The starting design is a 66-residue minibinder against the respiratory nitrate reductase delta chain from Lactobacillales, possibly a single domain of it. Nothing here is measured in the laboratory: structures and outcomes alike are computed predictions.

Target sequence: MIKIERVNQLRPGFVYFAHWLDYPDDELRQSTLVADFERDYPQTPQKAAFSAWLTQQQQKSLLTLQQEYANLFDLNKRFTLYLSYYRYQDSRERGQLLAKLKMLYEMFGVAIDGNELADYLPLMLEFLTYGNWQQDPRQQDIALVFQVIEDGTYHILQNQGEYAHEPYLHLVRLLRQELRSCVMTQQEVS

Starting binder sequence: SRISSGLDFYEIRLIFIKIKDEMEKSDLSDEEKKEFKEKLFEVIREVRQDEKEIRKIFRSFFKKFR

Structure prediction before any mutation:
């Protein structure tokens, strides 16, 4: 069960998190980006940590950011941002989930433009930004996106090992912690 | 719309990982392995940069329709 009102409150951040979790570009180092995020994103338990993360990353060259990203996500089989891989690997079940995600995106008025897979974390966060779910009586169906993100980020962090201090894994941890406020907890149920 | 034809980065990543694993198992010296990995990183950067240039044209992963 998703707290739709909470998702709506956090939604201004999802385009920022999608950008920060995608392959680094020059725009990640724009001097106004921290201030833009702080203006657009509400006060949350994780907001200051998000801002600090971006501030620290902006002290690095673009080449360094790209090397850190690729070393962690593009050359390391332990970590991927194709989130359904951890549970399903390359099974038929993953293919069914990818198809279900694509149908969900189309149900809310957007379609993947290009060859990217539906379970790529930055793409999933962009869907939460741009999909037309906010006024739709089926809006609870976006729970599938939160389920995939929760499961995938859980596995990323369980696999962290000697990589526990990597900045991009810290960002994943912050995102996971923040998104928990969008889902009913056992305490809120009871 | 202009679509990046035939390029699925998930599959390209699997190729890069396989290449890295084969290089690590080779009898190359540590210095040669380091140089190979740096070259592989340059190739990854070029592929990733091309993907991002195409996305800038379309402004996102998604197109909208009615």
């Amino acid at each position: 069960m998703i707290k739709i009102e909470r998702v709506n409150q956090l939604r201004p951040g999802f385009v920022y998190f999608a950008h920060w979790l995608d392959y680094p570009d020059d725009e990640l180092r724009q001097s106004t980006l921290v201030a833009d995020f702080e203006r657009d994103y509400p006060q949350t338990p994780q907001k200051a940590a998000f801002s600090a993360w971006l501030t620290q990353q902006q002290q690095k060259s673009l080449l360094t950011l790209q090397q850190e990203y690729a070393n962690l996500f593009d050359l390391n089989k332990r970590f991927t941002l194709y989130l359904s891989y951890y549970r399903y690997q390359d099974s038929r079940e993953r293919g069914q989930l990818l198809a279900k995600l694509k149908m969900l995106y189309e149900m809310f008025g957007v379609a993947i433009d290009g060859n990217e897979l539906a379970d790529y974390l930055p793409l999933m966060l962009e869907f939460l930004t741009y999909g037309n779910w906010q006024q739709d009586p089926r809006q609870q169906d976006i729970a599938l996106v939160f389920q995939v993100i929760e499961d995938g980020t859980y596995h990323i962090l369980q696999n962290q090992g000697e990589y526990a201090h990597e900045p991009y894994l810290h960002l994943v941890r912050l995102l996971r912690q923040e998104l928990r406020s969008c889902v009913m907890t056992q305490q809120e149920v009871s | 719309s202009r679509i990046s034809s035939g390029l699925d980065f998930y599959e390209i990543r699997l190729i890069f990982i396989k290449i890295k694993d084969e290089m690590e198992k080779s009898d190359l010296s540590d210095e040669e392995k380091k140089e190979f990995k740096e070259k592989l990183f340059e190739v990854i950067r070029e592929v990733r940069q091309d993907e991002k240039e195409i996305r800038k044209i379309f402004r996102s992963f998604f197109k909208k329709f009615r």

Residues below belong to the binder unless marked as the target's. Two helices lie around target Asp74 and Leu75. From the first, Tyr10 reaches target Tyr82 and Tyr85, while from the second, Arg48 and Lys52 form salt bridges with target aspartates. A loop follows, then a short strand that pairs with the target backbone at Ala111.

Each round changes the parent, meaning the best design so far, and is compared with it.

## Round 1: R45L

Arg45, in the second helix, rests against target Leu63 and Gln66. The R45L variant shows poorer predicted binding. Leucine only grazes these residues and target Tyr23, and Lys52 loses its salt bridge to target Asp22. The branched side chain probably lacks arginine's reach.

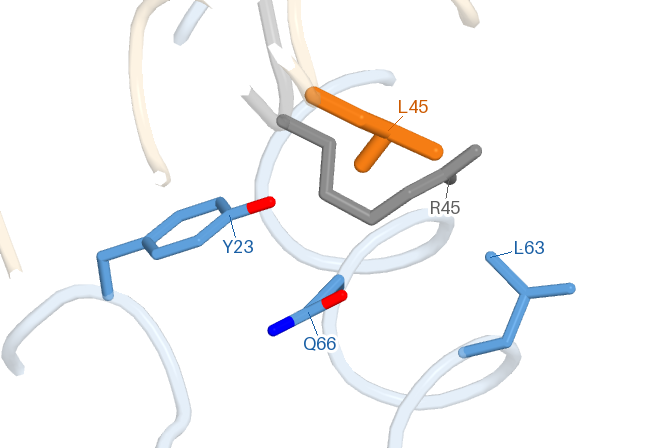
R45L near target Tyr23, Leu63 and Gln66, with the old side chain gray, the new one orange and target residues blue. In every panel, a dashed line is a polar contact in that particular model; the description keeps to bonds found in a majority of the models.

## Round 2: F65M

Phe65, in the tail, lies against target Glu106, Gly109, Val110 and Ala111 and makes a backbone hydrogen bond to that glycine. Predicted binding by the F65M variant surpasses that of the parent, and the change is kept. Methionine has no lasting target contact, so local packing does not explain the gain. Elsewhere, Phe58 meets target Ala111 and Ile112, and Arg48 hydrogen-bonds to target Tyr120.

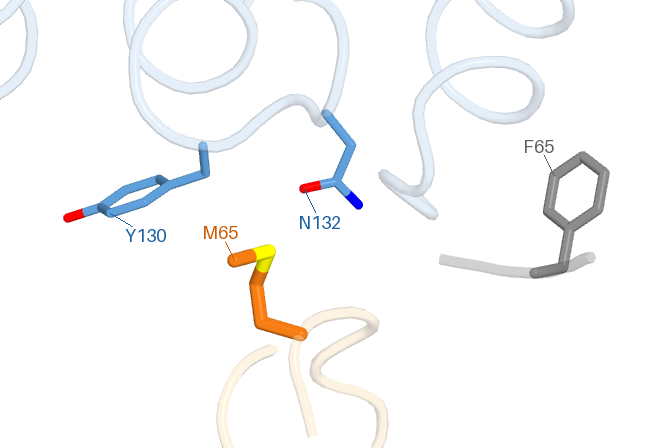
F65M with target Tyr130 and Asn132, the old binder laid onto the new pose.

## Round 3: F41V

Phe41, in the second helix, covers target Gln67, Ala70, Asn71 and Leu75. Binding after F41V is predicted to be worse than the parent's. Valine retains only target Gln67, and Lys37 loses its hydrogen bond to target Asn71. A small side chain apparently cannot span this stretch of helix.

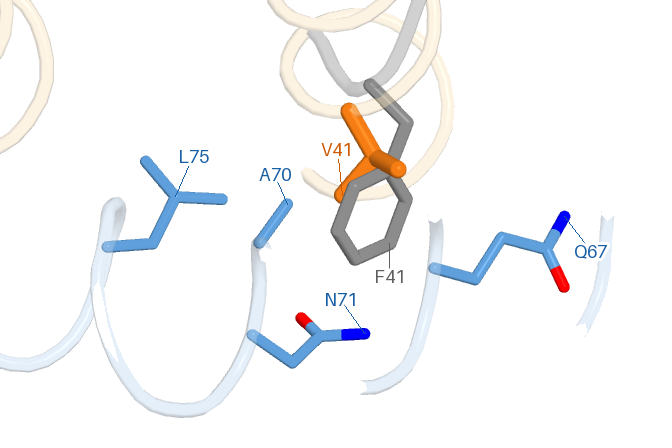
F41V opposite target Gln67, Ala70, Asn71 and Leu75.

## Round 4: I3L/Y10E/F41I

Ile3, near the N terminus, brushes target Asn115. Tyr10 sits against target Tyr82, Tyr85 and Leu117, and Phe41 covers the same helical patch. With I3L/Y10E/F41I, the binder is expected to bind far less strongly. Leu3 makes no stable contact, Glu10 gains a salt bridge to target Arg94 but leaves target Tyr85, and Ile41 misses target Ala70 and Asn71. Removing two aromatic rings plausibly hurts, though no single change can be blamed.

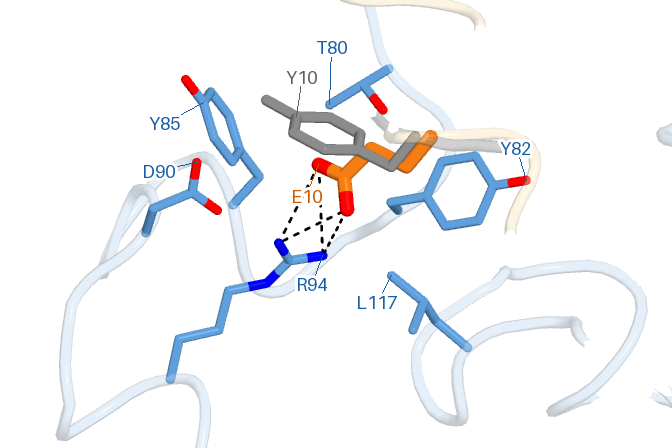
Y10E among target Tyr82, Tyr85, Arg94 and Leu117.

## Round 5: K20Y

Lys20, in the first helix, leans on target Leu75. If tested, K20Y is expected to come out behind the parent. Tyrosine keeps that contact, while Arg59 loses a salt bridge to target Glu116. The local contacts offer no clear reason.

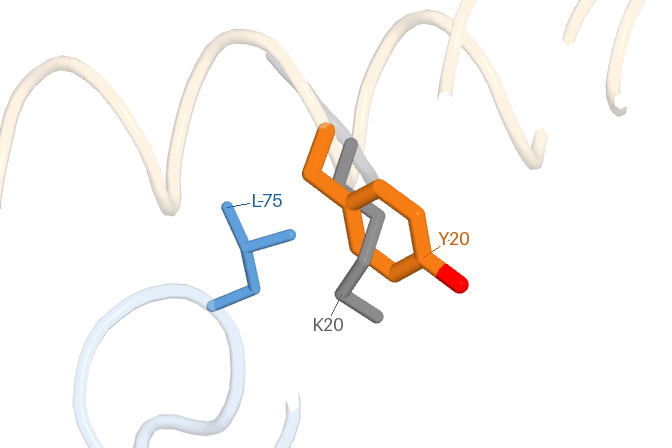
K20Y beside target Leu75.

## Round 6: K20M

The same lysine against target Leu75 now becomes methionine, similar in length but uncharged. The K20M variant is predicted to bind less tightly than the parent. Methionine also touches the leucine, so that contact alone seems insufficient. Both replacements remove a positive charge, which may matter against this acidic target.

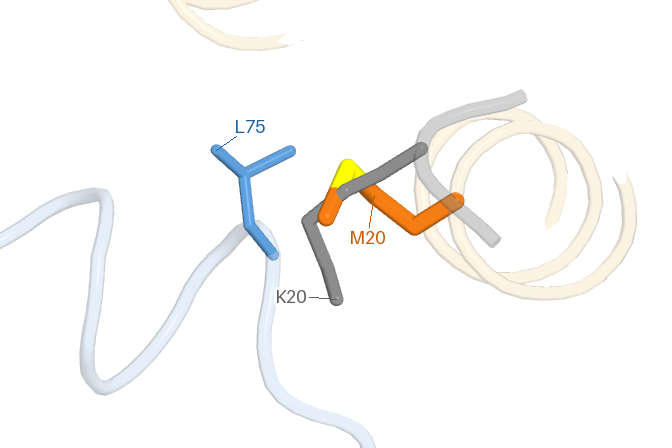
K20M beside target Leu75.

## Round 7: F9R

Phe9, early in the first helix, contacts target Asp74 and Tyr82. The F9R variant shows much poorer predicted binding. Arginine turns to form salt bridges with target Asp22 and Glu116 and a hydrogen bond with target Tyr120, while Arg48 and Arg59 lose their bonds to the latter two. The new charge may simply compete for occupied partners, at the cost of the ring's packing.

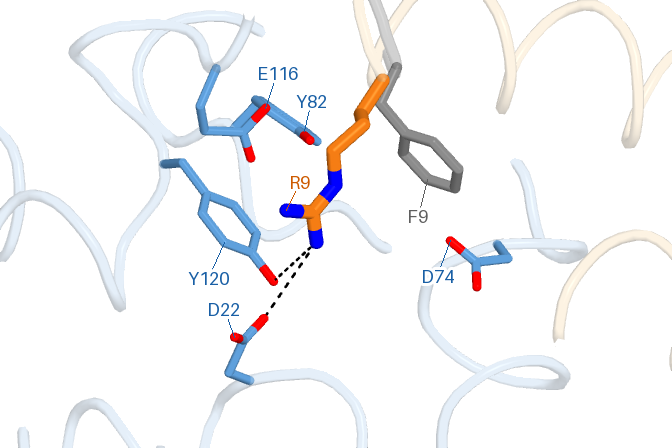
F9R with target Asp22, Asp74, Tyr82, Glu116 and Tyr120.

## Round 8: R55F

Arg55, in the loop after the second helix, forms a salt bridge with target Asp22. Predicted binding by the R55F variant trails that of the parent by a wide margin. Phenylalanine settles against target Glu116, and Arg59 switches from that glutamate to target Asp22. A nonpolar ring probably fits poorly among these carboxylates.

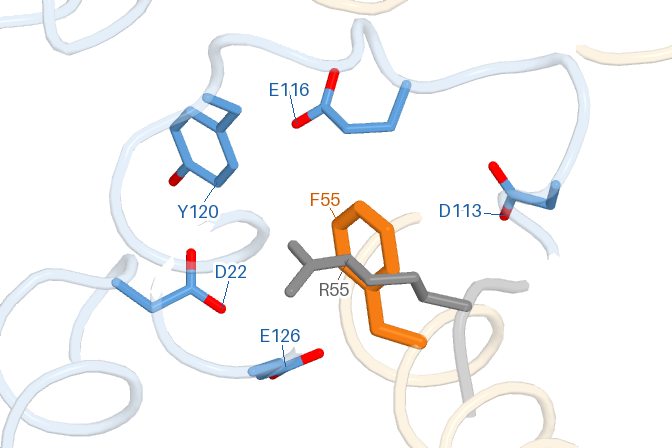
R55F near target Asp22, Asp113 and Glu116.

## Round 9: R13Q

Arg13, in the first helix, touches target Asp74 and hydrogen-bonds to the backbone of target Phe73, Asn76 and Phe79. Computed binding after R13Q is on par with that of the parent, which is retained. Glutamine keeps the bond to target Phe73 and adds others to target Asp74 and Thr80. Hydrogen bonding may matter more here than charge.

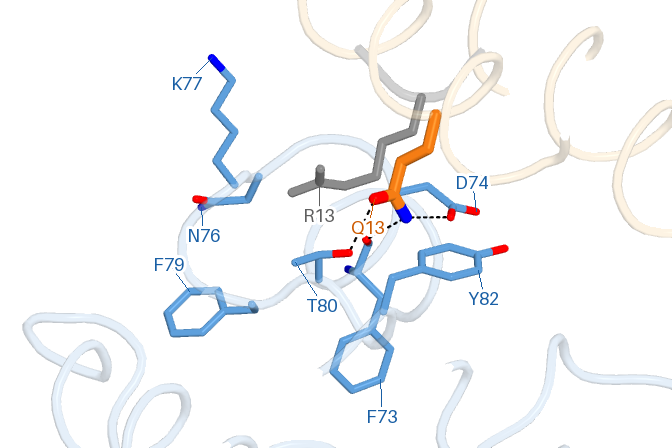
R13Q with target Phe73, Asp74, Asn76, Phe79 and Thr80.

## Round 10: Y10W

Tyr10 nestles against target Tyr82, Tyr85 and Leu117. With Y10W, the binder is predicted to bind about as strongly, and the parent stays. Tryptophan keeps these neighbours, reaches target Thr80 and Arg94, and hydrogen-bonds to target Asp90. The site seems to accept a larger ring without rewarding it.

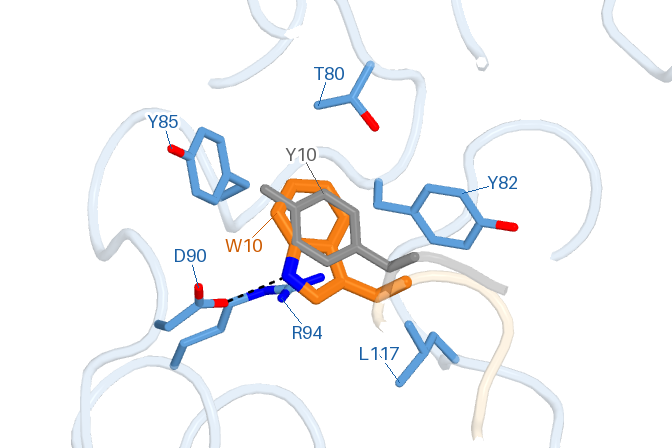
Y10W among target Thr80, Tyr82, Tyr85, Asp90, Arg94 and Leu117.

## Round 11: K56E/I57N/F61H

Lys56, Ile57 and Phe61 lie in the loop before the strand, and none holds a consistent target contact in the parent. K56E/I57N/F61H is expected to come out ahead and becomes the new parent. The replacements make no lasting contacts either. Phe9 moves from target Asp74 to target Asn115 and Glu116, bonding to the asparagine's backbone. A more polar loop may help indirectly, but the contacts neither explain the gain nor single out a change.

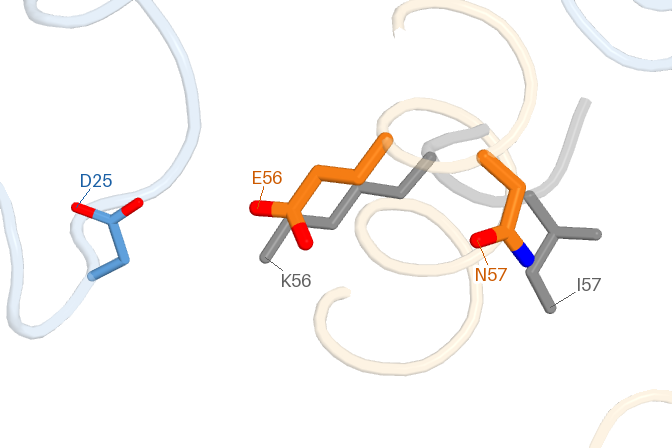
K56E and I57N with target Asp25.

## Round 12: R48Y

Arg48, in the second helix, bridges target Asp22 and Asp74, touches target Tyr23 and hydrogen-bonds to target Tyr120. The R48Y variant is predicted to bind about as tightly as the parent and is not kept. Tyrosine contacts target Tyr23 and hydrogen-bonds to target Asp74. The pose shifts, and a new salt bridge from Arg13 to target Glu116 may offset those lost.

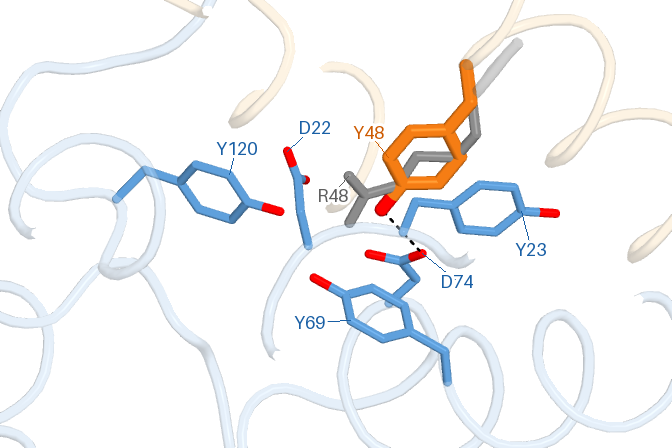
R48Y with target Asp22, Tyr23, Asp74 and Tyr120.

## Round 13: L14Y/R45M/F58Y

Leu14, in the first helix, skims target Lys77 and Asp90. Arg45 meets target Tyr23 and Gln66, and Phe58 rests on target Ala111 and Ile112. The L14Y/R45M/F58Y variant shows poorer modelled binding. The pose moves, neither tyrosine finds a stable partner, and Met45 touches only target Leu63. Losing Arg45 may contribute, as in round 1, but the effects cannot be separated.

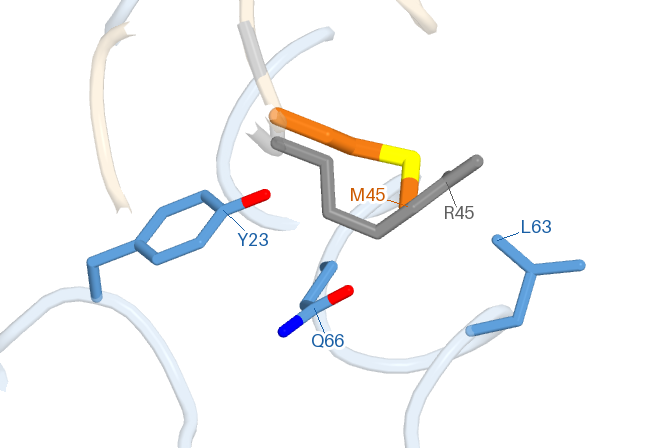
R45M near target Tyr23, Leu63 and Gln66.

## Round 14: F16Y/F41Y/F62L

Phe16, in the first helix, lightly touches target Asp74 and Leu75. Phe41 covers its helical patch, and Phe62, in the strand, contacts target Val110 and Tyr130. Predicted binding by the F16Y/F41Y/F62L variant falls below the parent's. Tyr16 and Leu62 keep their predecessors' contacts, whereas Tyr41 loses target Asn71. An added hydroxyl may be unwelcome, though this round cannot establish that.

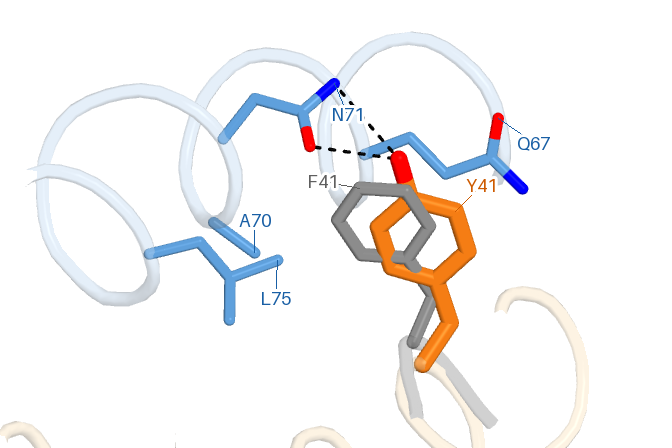
F41Y opposite target Gln67, Ala70, Asn71 and Leu75.

## Round 15: F62L

Phe62, against target Val110 and Tyr130, is now changed alone. Binding after F62L is predicted to match that of the parent, which remains in place. Leucine preserves both contacts, so an aliphatic side chain seems adequate in this pose. The previous round's loss therefore probably involves one or both tyrosines.

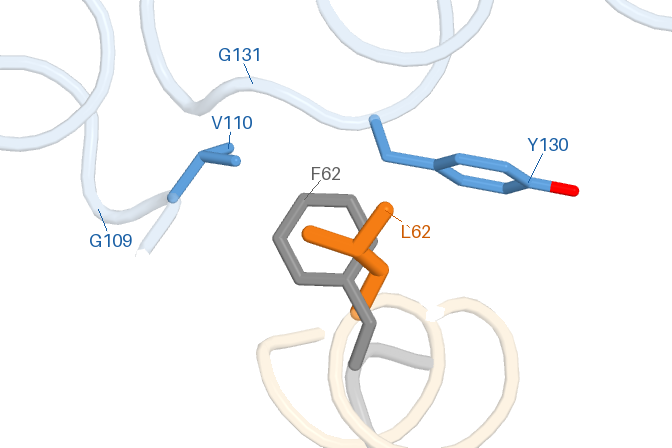
F62L beside target Val110 and Tyr130.

## Round 16: F9K

Phe9 now lies against target Asn115 and Glu116, with a backbone hydrogen bond to the former. With F9K, the binder is expected to bind less strongly. Lysine touches target Tyr82 and Asn115 but loses that bond, and Tyr10 leaves target Arg94 and Leu117. Together with F9R, this suggests that a flexible cation substitutes poorly for the ring, despite nearby acids.

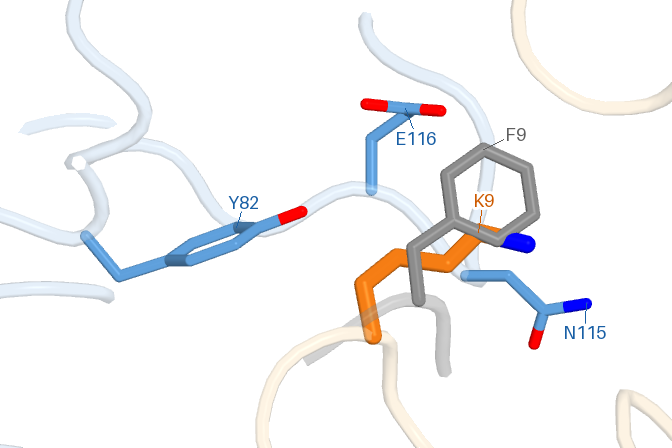
F9K with target Tyr82, Asn115 and Glu116.

## Round 17: K63I

Lys63, in the strand, makes only glancing contact with target Tyr130. If tested, K63I is predicted to finish behind the parent. Isoleucine sits more firmly against that tyrosine, but Phe9 loses its hold on target Asn115 and Glu116. The distant loss may outweigh the local gain.

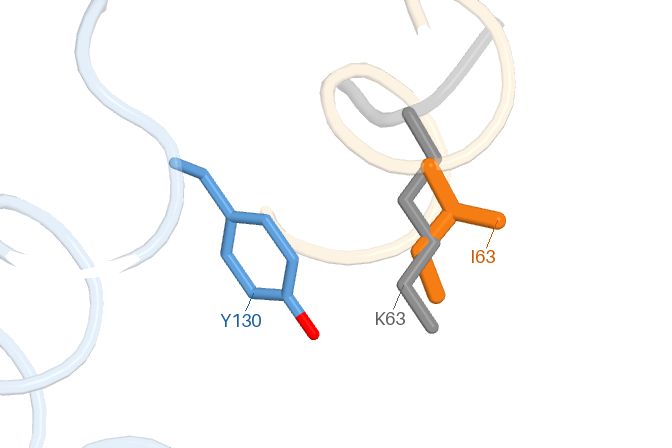
K63I beside target Tyr130.

## Round 18: M65I

Met65, in the tail, has no settled contact with the target. The M65I variant is predicted to bind more tightly than the parent and is kept. The pose shifts, and isoleucine lies against target Glu106, Gly109, Val110 and Ala111, with a backbone hydrogen bond to the glycine. Arg55 moves from target Asp22 to target Asp113. Phe65 originally made the same contacts as isoleucine, so the advantage may come from β-branching, which favors an extended backbone.

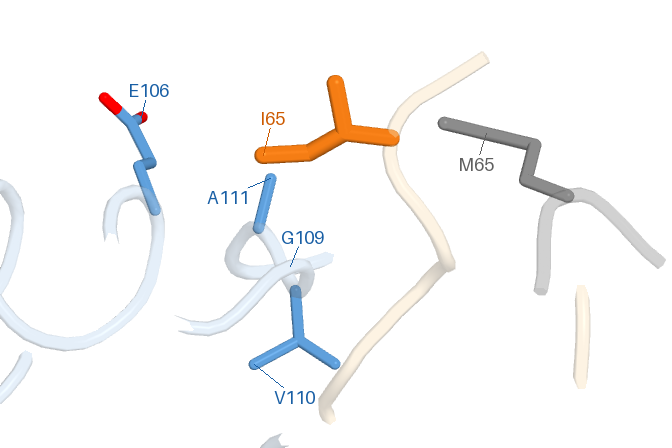
M65I with target Glu106, Gly109, Val110 and Ala111, the old binder laid onto the new pose.

## Final design

The best design differs from the start by K56E/I57N/F61H/F65I. Its predicted binding is far better, and its interface is modelled with confidence.

Final binder sequence: SRISSGLDFYEIRLIFIKIKDEMEKSDLSDEEKKEFKEKLFEVIREVRQDEKEIRENFRSHFKKIR

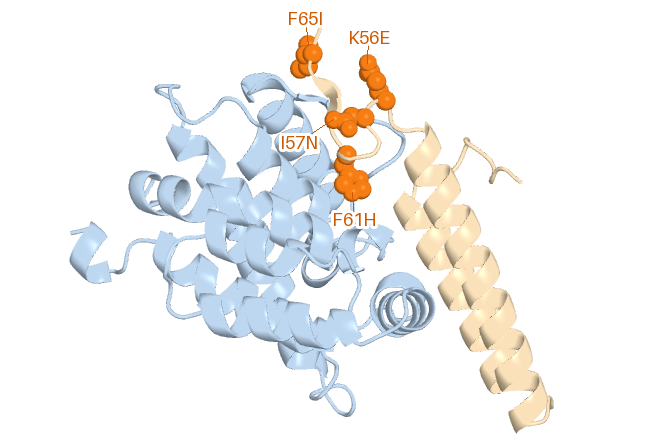
The final complex, with the target pale blue, the binder pale orange and side chains that differ from the start as orange spheres.

On the helices, the predictions favor aromatic rings at three positions: Phe9 near target Asn115, tyrosine or tryptophan at 10 beside target Tyr82 and Leu117, and Phe41 across target Gln67 to Leu75. They also favor keeping Lys20, Arg45 and Arg55. Positions 13 and 48, both near target Asp74, tolerate neutral hydrogen-bonding replacements, glutamine and tyrosine respectively.

At the C-terminal end, they favor the more polar loop, tested only as a group, and an extended segment whose His61, Lys63 and Ile65 pair with the target backbone at Asp113, Ala111 and Gly109. Phe62 occupies a largely hydrophobic patch including target Tyr105, Leu123 and Phe127, and leucine was tried there only in an earlier pose.

The predictions disfavor a cation at 9, a smaller side chain at 41, and the uncharged replacements tried at 20, 45, 55 and 63. Extra salt bridges or closer packing at one position do not reliably improve predicted binding, particularly when contacts elsewhere are lost.